The target is an acyl carrier protein from Streptomyces.

Target sequence: MMTEQDVQAFGAQALASLLKDYFNLPADKLSPTATIEELGLDSLGLMELVVVLEERTGADLNDRLSDISPSDTLEQVAATIESAVVGSSLGEGLG

Starting nanobody (VHH), numbered sequentially along the chain: QVQLQESGGGLVQPGGSLRLSCAASGTISRPLGMGWYRQAPGKERELVASIFGRYFPNYAESVEGRFTISRDNVKNTLYLQMNSLKPEDTAMYYCRDERRGSWGQGTQVTVSS

In silico complex, binder last:
């Protein structure tokens, strides 16, 4: 499992890098304030992103990302992911 | 593990409407990707509609404009509103947790005059 330090290194920049590499989005569109809608992400793209995130973090993201909306920004989504990863790892380990 | 139970199927005339429900329960109460699939006798199971979270639906071409997928995160329930039903919509309808591959038991929809 990732340590807390590894989770905190995963933020808006790491999310932007994943979106750039995986979805071939231009780097200049991947600002922290860009919204999911502005980036053109759809249900298939979001499911693929979740697969990548769960593979990299080892976290189960099911409960934490269901309220992501088209108006959420990259930094808001990254904060939600980071919170979900930390909560999932600690909750499962601590019982 | 998530447990899925469909309801709301039945017999309806062409042009009618039904609303299917899929209750999700278990230790993971809100699966991120959920879908409705259908299988008519002698045919392959096919995707009807899917949704990521609450706000990102996707539809098969054959049902777009007639069916609406939605979910209620408070009730942990996935819905399929089916309008303008046609005989070719007759099938067993299944809900699915898309990430984990879990299926419900299905609910029958029969569209017949």
């Amino acid at each position: 499992m990732m340590t807390e330090q590894d989770v905190q290194a995963f933020g808006a920049q790491a999310l932007a890098s994943l979106l750039k590499d995986y979805f071939n989005l231009p780097a200049d569109k991947l600002s922290p304030t860009a919204t999911i809608e502005e980036l053109g992400l759809d249900s298939l793209g979001l499911m693929e992103l979740v697969v990548v995130l769960e593979e990299r973090t080892g976290a189960d993201l099911n409960d934490r990302l269901s309220d992501i909306s088209p108006s959420d920004t990259l930094e808001q989504v990254a904060a939600t992911i980071e919170s979900a990863v930390v909560g999932s790892s600690l909750g499962e380990g601590l019982g | 593990q998530v447990q899925l139970q469909e309801s709301g199927g039945g017999l309806v005339q062409p042009g009618g409407s039904l609303r299917l429900s899929c209750a999700a329960s278990g230790t993971i109460s809100r699966p991120l990707g959920m879908g409705w699939y259908r299988q008519a006798p002698g045919k392959e199971r096919e995707l009807v509609a899917s949704i990521f979270g609450r706000y990102f639906p996707n539809y098969a071409e054959s049902v777009e404009g007639r069916f609406t997928i939605s979910r209620d995160n408070v009730k942990n329930t996935l819905y399929l509103q089916m309008n303008s039903l046609k005989p070719e919509d007759t099938a067993m309808y299944y809900c699915r947790d898309e990430r984990r591959g879990s299926w419900g038991q299905g609910t029958q929809v029969t569209v017949s005059s």

All structures and effects on binding described here are computed predictions, not measurements.

## Design 1

R54K, Y55H and F56M, all in CDR2, make predicted affinity much lower than that of the starting nanobody. Originally, Arg54 forms a salt bridge with target Asp67, Tyr55 lies against target Asp67, Ser69 and Pro70, and Phe56 covers a largely hydrophobic patch including target Ile36, Leu46 and Ile68. The variant has no reliable pose, so the loss cannot be traced to one substitution. The starting sequence remains the working design.

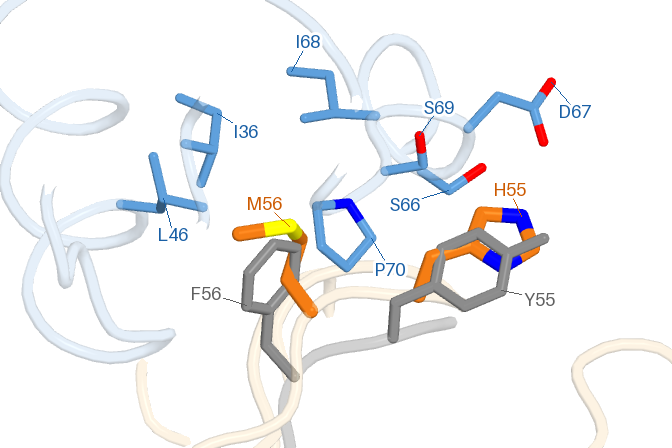
F56M and Y55H near target Leu46, Asp67, Ile68 and Pro70, with old side chains in gray, new ones in orange and target residues in blue. These views use one predicted model apiece and draw its polar contacts as dashes; a bond that most other predictions lack is treated as absent in the text.

## Design 2

With L32M in CDR1, F56I in CDR2 and R99K in CDR3, the modelled interface improves. Met32 keeps leucine's contacts with target Val50, Asn62 and Leu65 and adds Leu61 and Asp63, while losing Ser66 and a backbone hydrogen bond to Asn62. Ile56 retains target Leu46, Ile68, Ser69 and Pro70, exchanging Ile36 and Ser43 for Asp42, which binder Asn58 now also touches. Lys99 preserves the salt bridge to target Glu54.

Flexible methionine and compact isoleucine may fit their nonpolar patches more closely, but no single substitution can be credited. All three enter the working design.

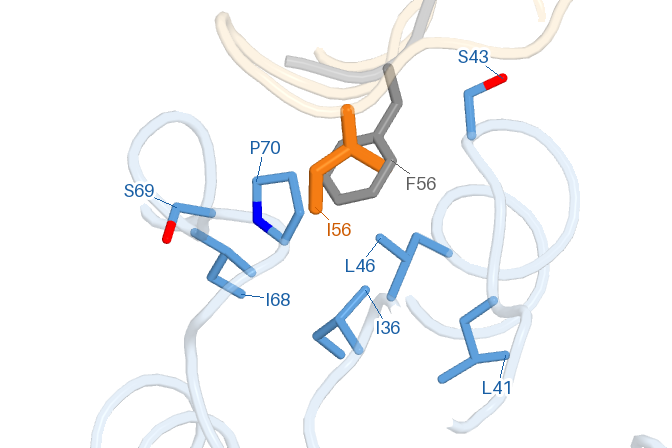
F56I among target Ile36, Leu46, Ile68 and Pro70.

## Design 3

M32L, Y55H and N58D leave predicted affinity about the same. Leu32 trades target Leu61 and Asp63 for Met47 and Ser66, and His55 adds target Ile68 to tyrosine's contacts. Asp58 in CDR2 places a negative charge beside target Asp42. Binder Arg30 loses its salt bridge to target Asp63 but gains a backbone hydrogen bond to Asn62. Gains and losses may cancel, and the working design is unchanged.

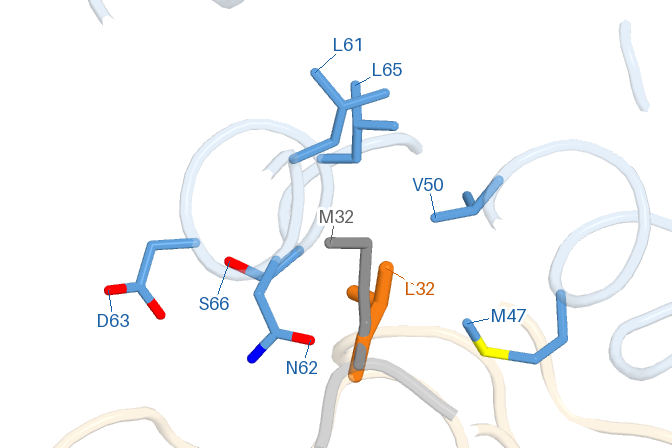
M32L beside target Met47, Val50, Asn62 and Leu65.

## Design 4

The combination of R30P, S50Y and E98Y is predicted to bind much worse and is dropped. No dependable pose emerges, but the old contacts suggest causes. Proline cannot replace the salt bridge from Arg30 in CDR1 to target Asp63, and tyrosine may be too large where Ser50 in CDR2 hydrogen-bonds to target Ser43. Glu98 in CDR3 only grazes target Met47, so its part is less clear.

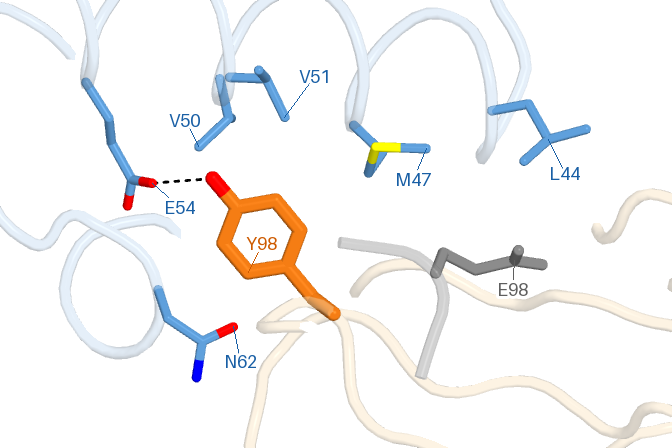
E98Y near target Leu44, Met47 and Val51.

## Design 5

M32L and N58D together are predicted to bind about as well as the working design, which is kept. Leu32 again shifts toward target Met47 and Ser66, and Asp58 again sits near the like charge of target Asp42. Binder Arg30 loses its salt bridge, while it and Ser29 gain hydrogen bonds to target Asn62. Design 3 differs only by Y55H, so that substitution appears roughly neutral in this background.

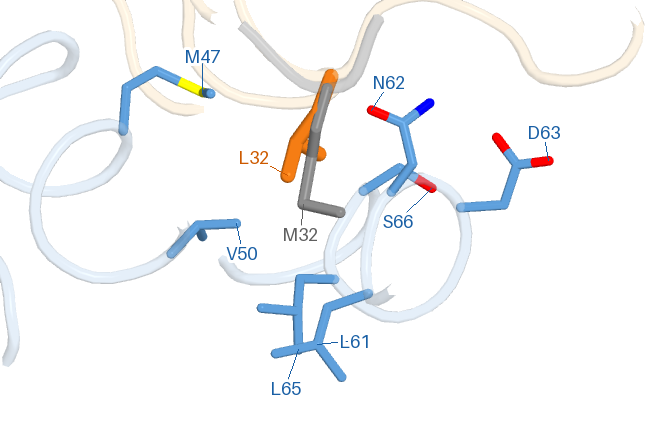
M32L with target Val50, Leu61, Asp63 and Ser66.

## Design 6

Pairing M32L with R54K has no appreciable effect on the modelled interface. Leu32 gives up target Leu61 and Asp63 for Met47. Lys54 keeps both of arginine's interactions, the backbone hydrogen bond to target Ser66 and the salt bridge to Asp67, suggesting that either positive side chain serves here. Neither substitution is carried forward.

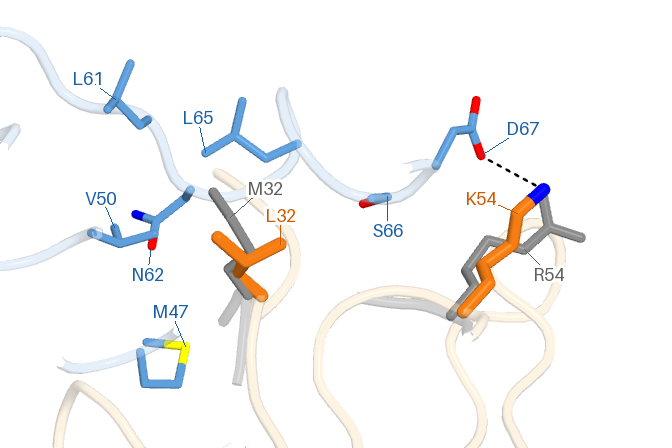
M32L and R54K near target Val50, Leu65, Ser66 and Asp67.

## Design 7

I28F, R30Q and I56V are predicted to impair binding severely, so the working design stands. Ile28 in CDR1 has no persistent target contact. Neutral glutamine cannot form the salt bridge that Arg30 makes with target Asp63, and valine offers less surface than isoleucine to target Leu46 and Ile68. Both could matter, though the variant cannot be placed reliably enough to tell.

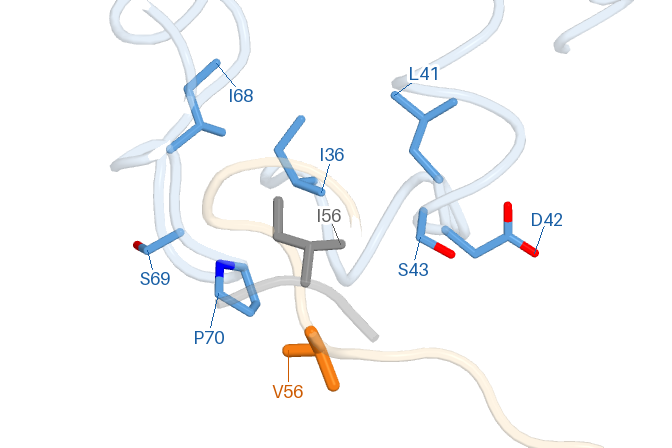
I56V laid onto the working design's pose, near target Ile36, Asp42, Ile68 and Pro70.

## Design 8

The modelled interface deteriorates sharply with S50Y, Y55M and I56W, which are not retained. No credible pose is found. As in design 4, the small hydrogen-bonding partner of target Ser43 becomes a bulky ring. Met55 removes the ring lying against target Asp67 and Ser69, and Trp56 may overfill a site that accepts phenylalanine or isoleucine.

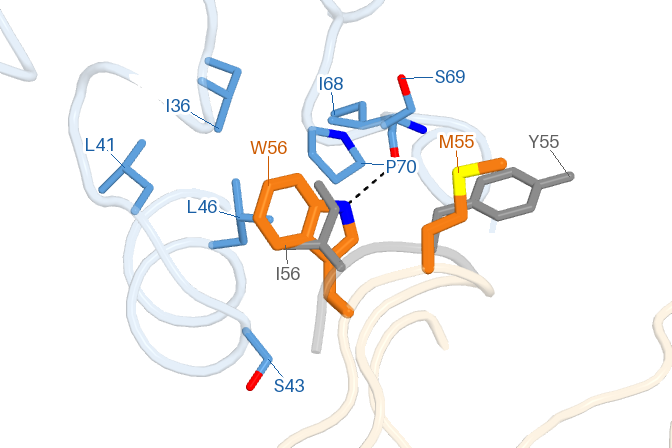
I56W and Y55M near target Leu46, Ile68, Ser69 and Pro70.

## Design 9

For M32L, G53S and Y55H, predicted affinity is much lower, the pose is uncertain, and the working design stays. Leu32 and His55 are tolerated together in design 3, which directs suspicion to G53S. Gly53 in CDR2 makes only marginal contact with target Ser66. A side chain here may crowd the target backbone or disfavor a loop shape that glycine allows.

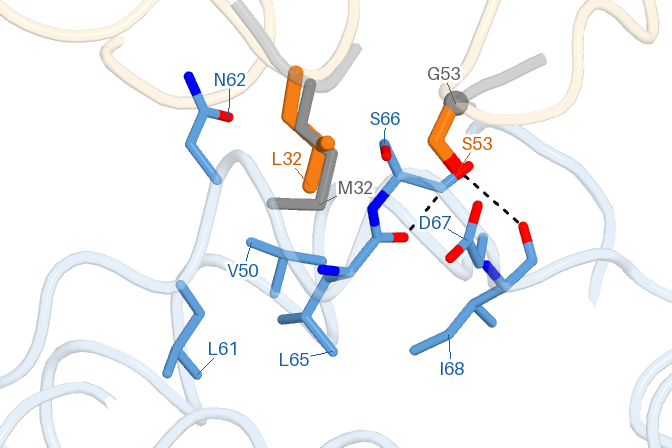
M32L and G53S near target Val50, Leu65 and Ser66.

## Design 10

A variant carrying I28V, I51L and I56D is predicted to bind far worse and is discarded. It lacks a trustworthy pose. Ile28 and Ile51 have little or no target contact, although they could support the loops. Asp56 is the likelier cause, since it would put a negative charge against nonpolar target Leu46 and Ile68 and close to Asp42.

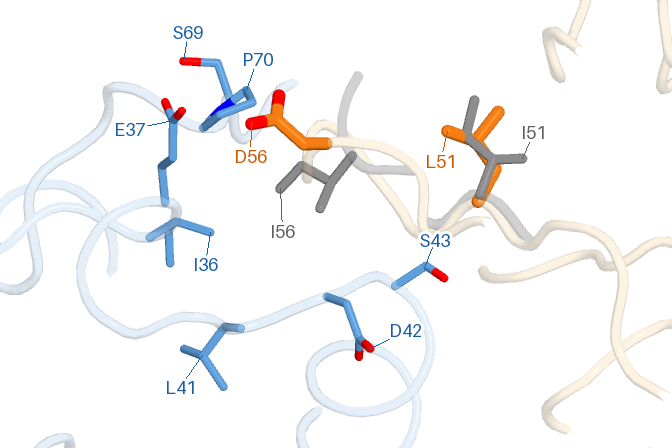
I56D and I51L superimposed on the working design's pose, near target Ile36, Asp42, Ser43 and Pro70.

## Design 11

Y55H and P57I, both in CDR2, are predicted to improve binding. His55 keeps tyrosine's contacts with target Asp67 and Ser69 and adds Ile68. Pro57 only brushes target Asp42 and Ser43, and Ile57 makes no lasting contact.

Because His55 makes the same contacts in design 3 without a gain, these contacts do not fully explain the result. Removing proline may let the loop settle differently, but P57I is not tested alone. Both substitutions join the working design.

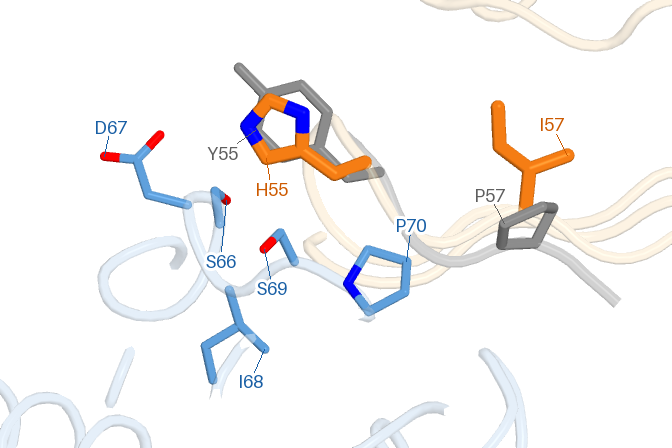
Y55H and P57I with target Asp67, Ile68, Ser69 and Pro70.

## Design 12

Predicted affinity is much lower with F52L, R54K and E98L than for the updated working design, which is retained. Phe52 in CDR2 spans target Ser43, Leu46, Met47, Val50 and Leu65, whereas the smaller Leu52 no longer reaches Val50 or Leu65. Binder Met32 also loses contact with target Asp63.

Lys54 preserves its interactions, and Leu98 touches target Leu44 and Met47 just as Glu98 does. Reduced hydrophobic coverage at position 52 is therefore the most plausible explanation, though it is not isolated.

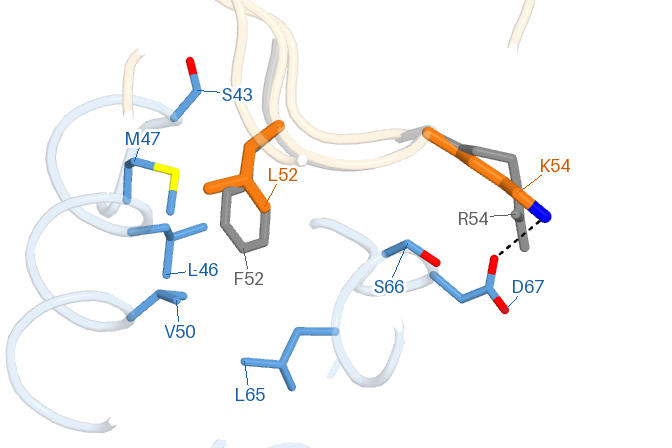
F52L and R54K near target Leu46, Met47, Val50, Leu65 and Asp67.

## Design 13

M32H, G53Q and H55F cause the modelled interface to deteriorate markedly, and none is kept. Without a reliable pose, the causes are tentative. His32 would bring a polar ring to target Val50 and Leu65, Gln53 again replaces the glycine beside target Ser66, and Phe55 lacks the polar groups of histidine or tyrosine near target Asp67 and Ser69.

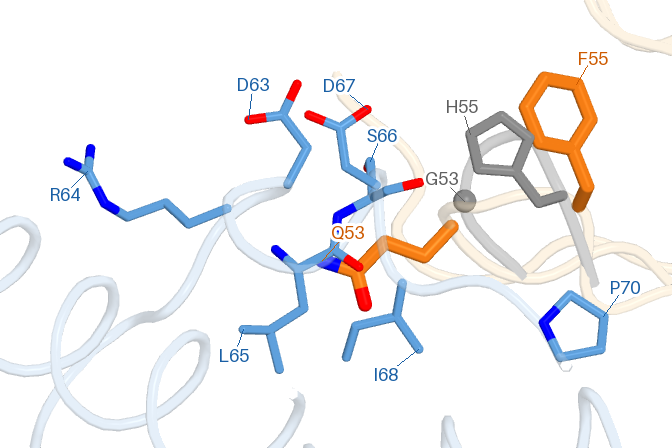
H55F and G53Q laid onto the working design's pose, near target Ser66, Asp67 and Ile68.

## Design 14

With F52W and I56E, the nanobody is predicted to bind much worse, leaving the working design in place. Its position on the target is unresolved. Both replaced residues contact target Leu46 in the hydrophobic center of the site. Tryptophan may be too large for the space Phe52 fills, and Glu56, like Asp56, would bury a negative charge near target Asp42.

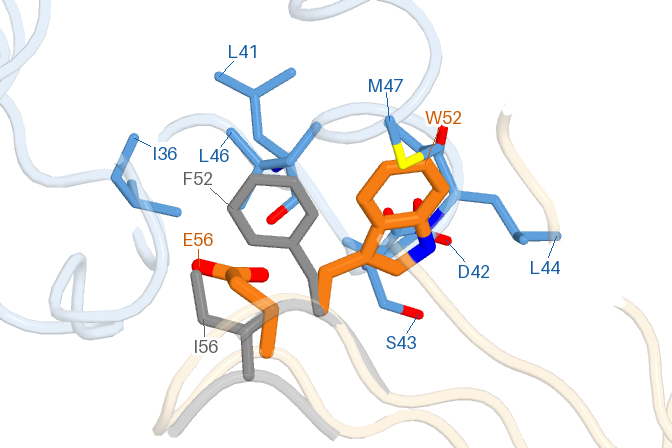
I56E and F52W superimposed on the working design's pose, near target Asp42, Ser43, Leu46 and Met47.

## Design 15

S29L and I56L give much lower predicted affinity and are not adopted. No convincing pose is obtained, and the old contacts explain little. Ser29 in CDR1 has no stable target contact in the working design, and leucine matches isoleucine in size and nonpolar character. Its different branching may fit poorly against target Leu46 and Ile68, or Leu29 may disturb CDR1.

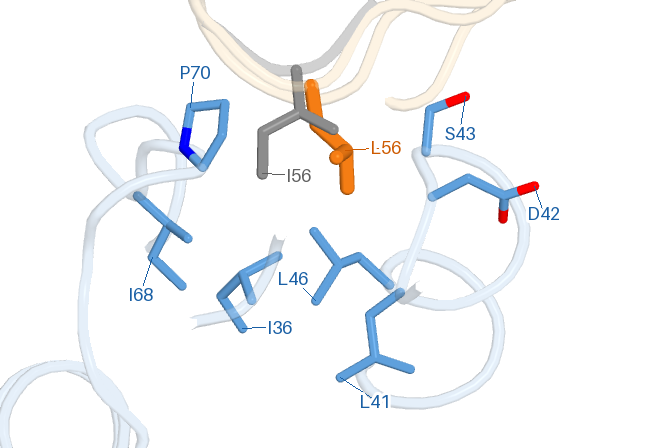
I56L laid onto the working design's pose, among target Asp42, Leu46, Ile68 and Pro70.

## Design 16

Together, R30W, R54Y and I56L are predicted to impair binding greatly, and the working design is unchanged. The variant has no well-defined pose. Uncharged aromatic rings replace the arginines paired with target Asp63 and Asp67, probably sacrificing attraction to this acidic loop. Leu56 may also contribute, as it is shared with design 15.

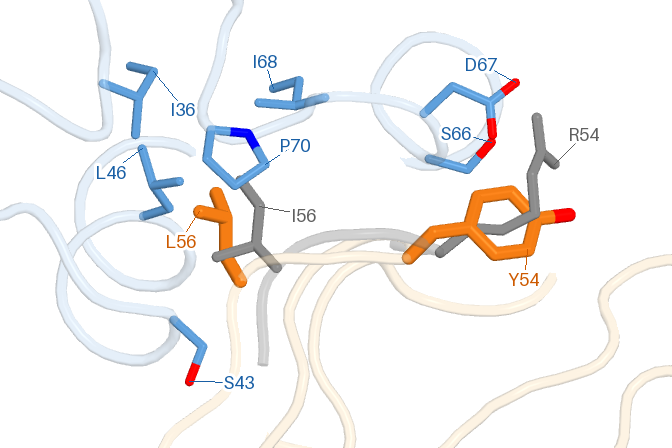
I56L and R54Y near target Leu46, Ser66, Asp67 and Ile68.

## Design 17

M32Y, I56D and K99V leave the nanobody predicted to bind far worse, and they are set aside. The pose is again unreliable. Valine cannot reproduce the salt bridges from Lys99 to target Glu54 and Asp60, Asp56 charges a hydrophobic contact, and Tyr32 may be too bulky beside target Val50 and Leu65.

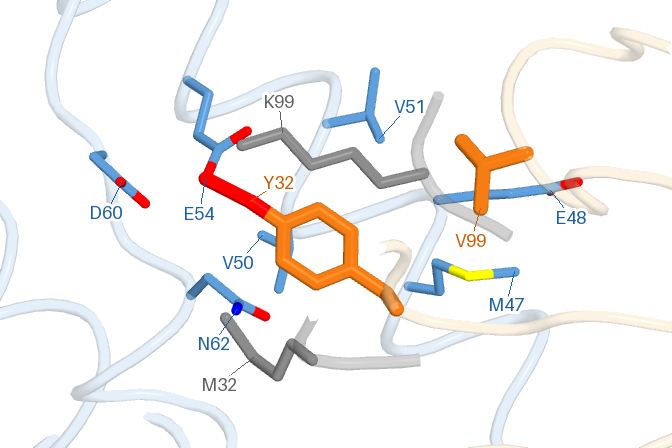
M32Y and K99V near target Met47, Val50, Glu54 and Asp60.

## The resulting nanobody

Design 11 is the best overall, carrying L32M, Y55H, F56I, P57I and R99K. It is predicted to bind much better than the starting nanobody, and its modelled interface is of moderate confidence.

Final sequence: QVQLQESGGGLVQPGGSLRLSCAASGTISRPMGMGWYRQAPGKERELVASIFGRHIINYAESVEGRFTISRDNVKNTLYLQMNSLKPEDTAMYYCRDEKRGSWGQGTQVTVSS

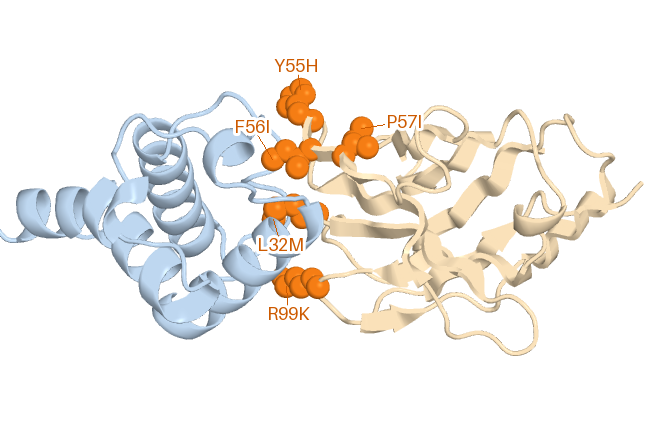
The final complex, with the target in pale blue, the binder in pale orange and side chains that differ from the start as orange spheres.

## What the predictions favor

The predictions favor a closely fitted hydrophobic center, supplied mainly by CDR2. Binder Phe52 covers target Leu46, Met47, Val50 and Leu65, and Ile56 meets target Leu46, Ile68 and Pro70, where phenylalanine also fits. Methionine or leucine at binder position 32 suits target Val50 and Leu65.

Around this center, the acidic target appears to prefer positive side chains: binder Arg30 for Asp63, arginine or lysine at 54 for Asp67, and lysine or arginine at 99 for Glu54, with Lys99 also reaching Asp60. Small polar residues, binder Ser50 and Asn58, hydrogen-bond to target Ser43. Histidine at binder position 55, paired with Ile57, is favored along the target's Asp67 to Ser69 segment.

The changes to avoid appear to be acidic residues at binder position 56, bulky rings at 32 or 50, a different size at 52, any side chain at 53, and removal of the positive charges. Even conservative replacements of Ile56 occur only in designs with much lower predicted affinity. These cautions are inferences, since every design changes more than one position.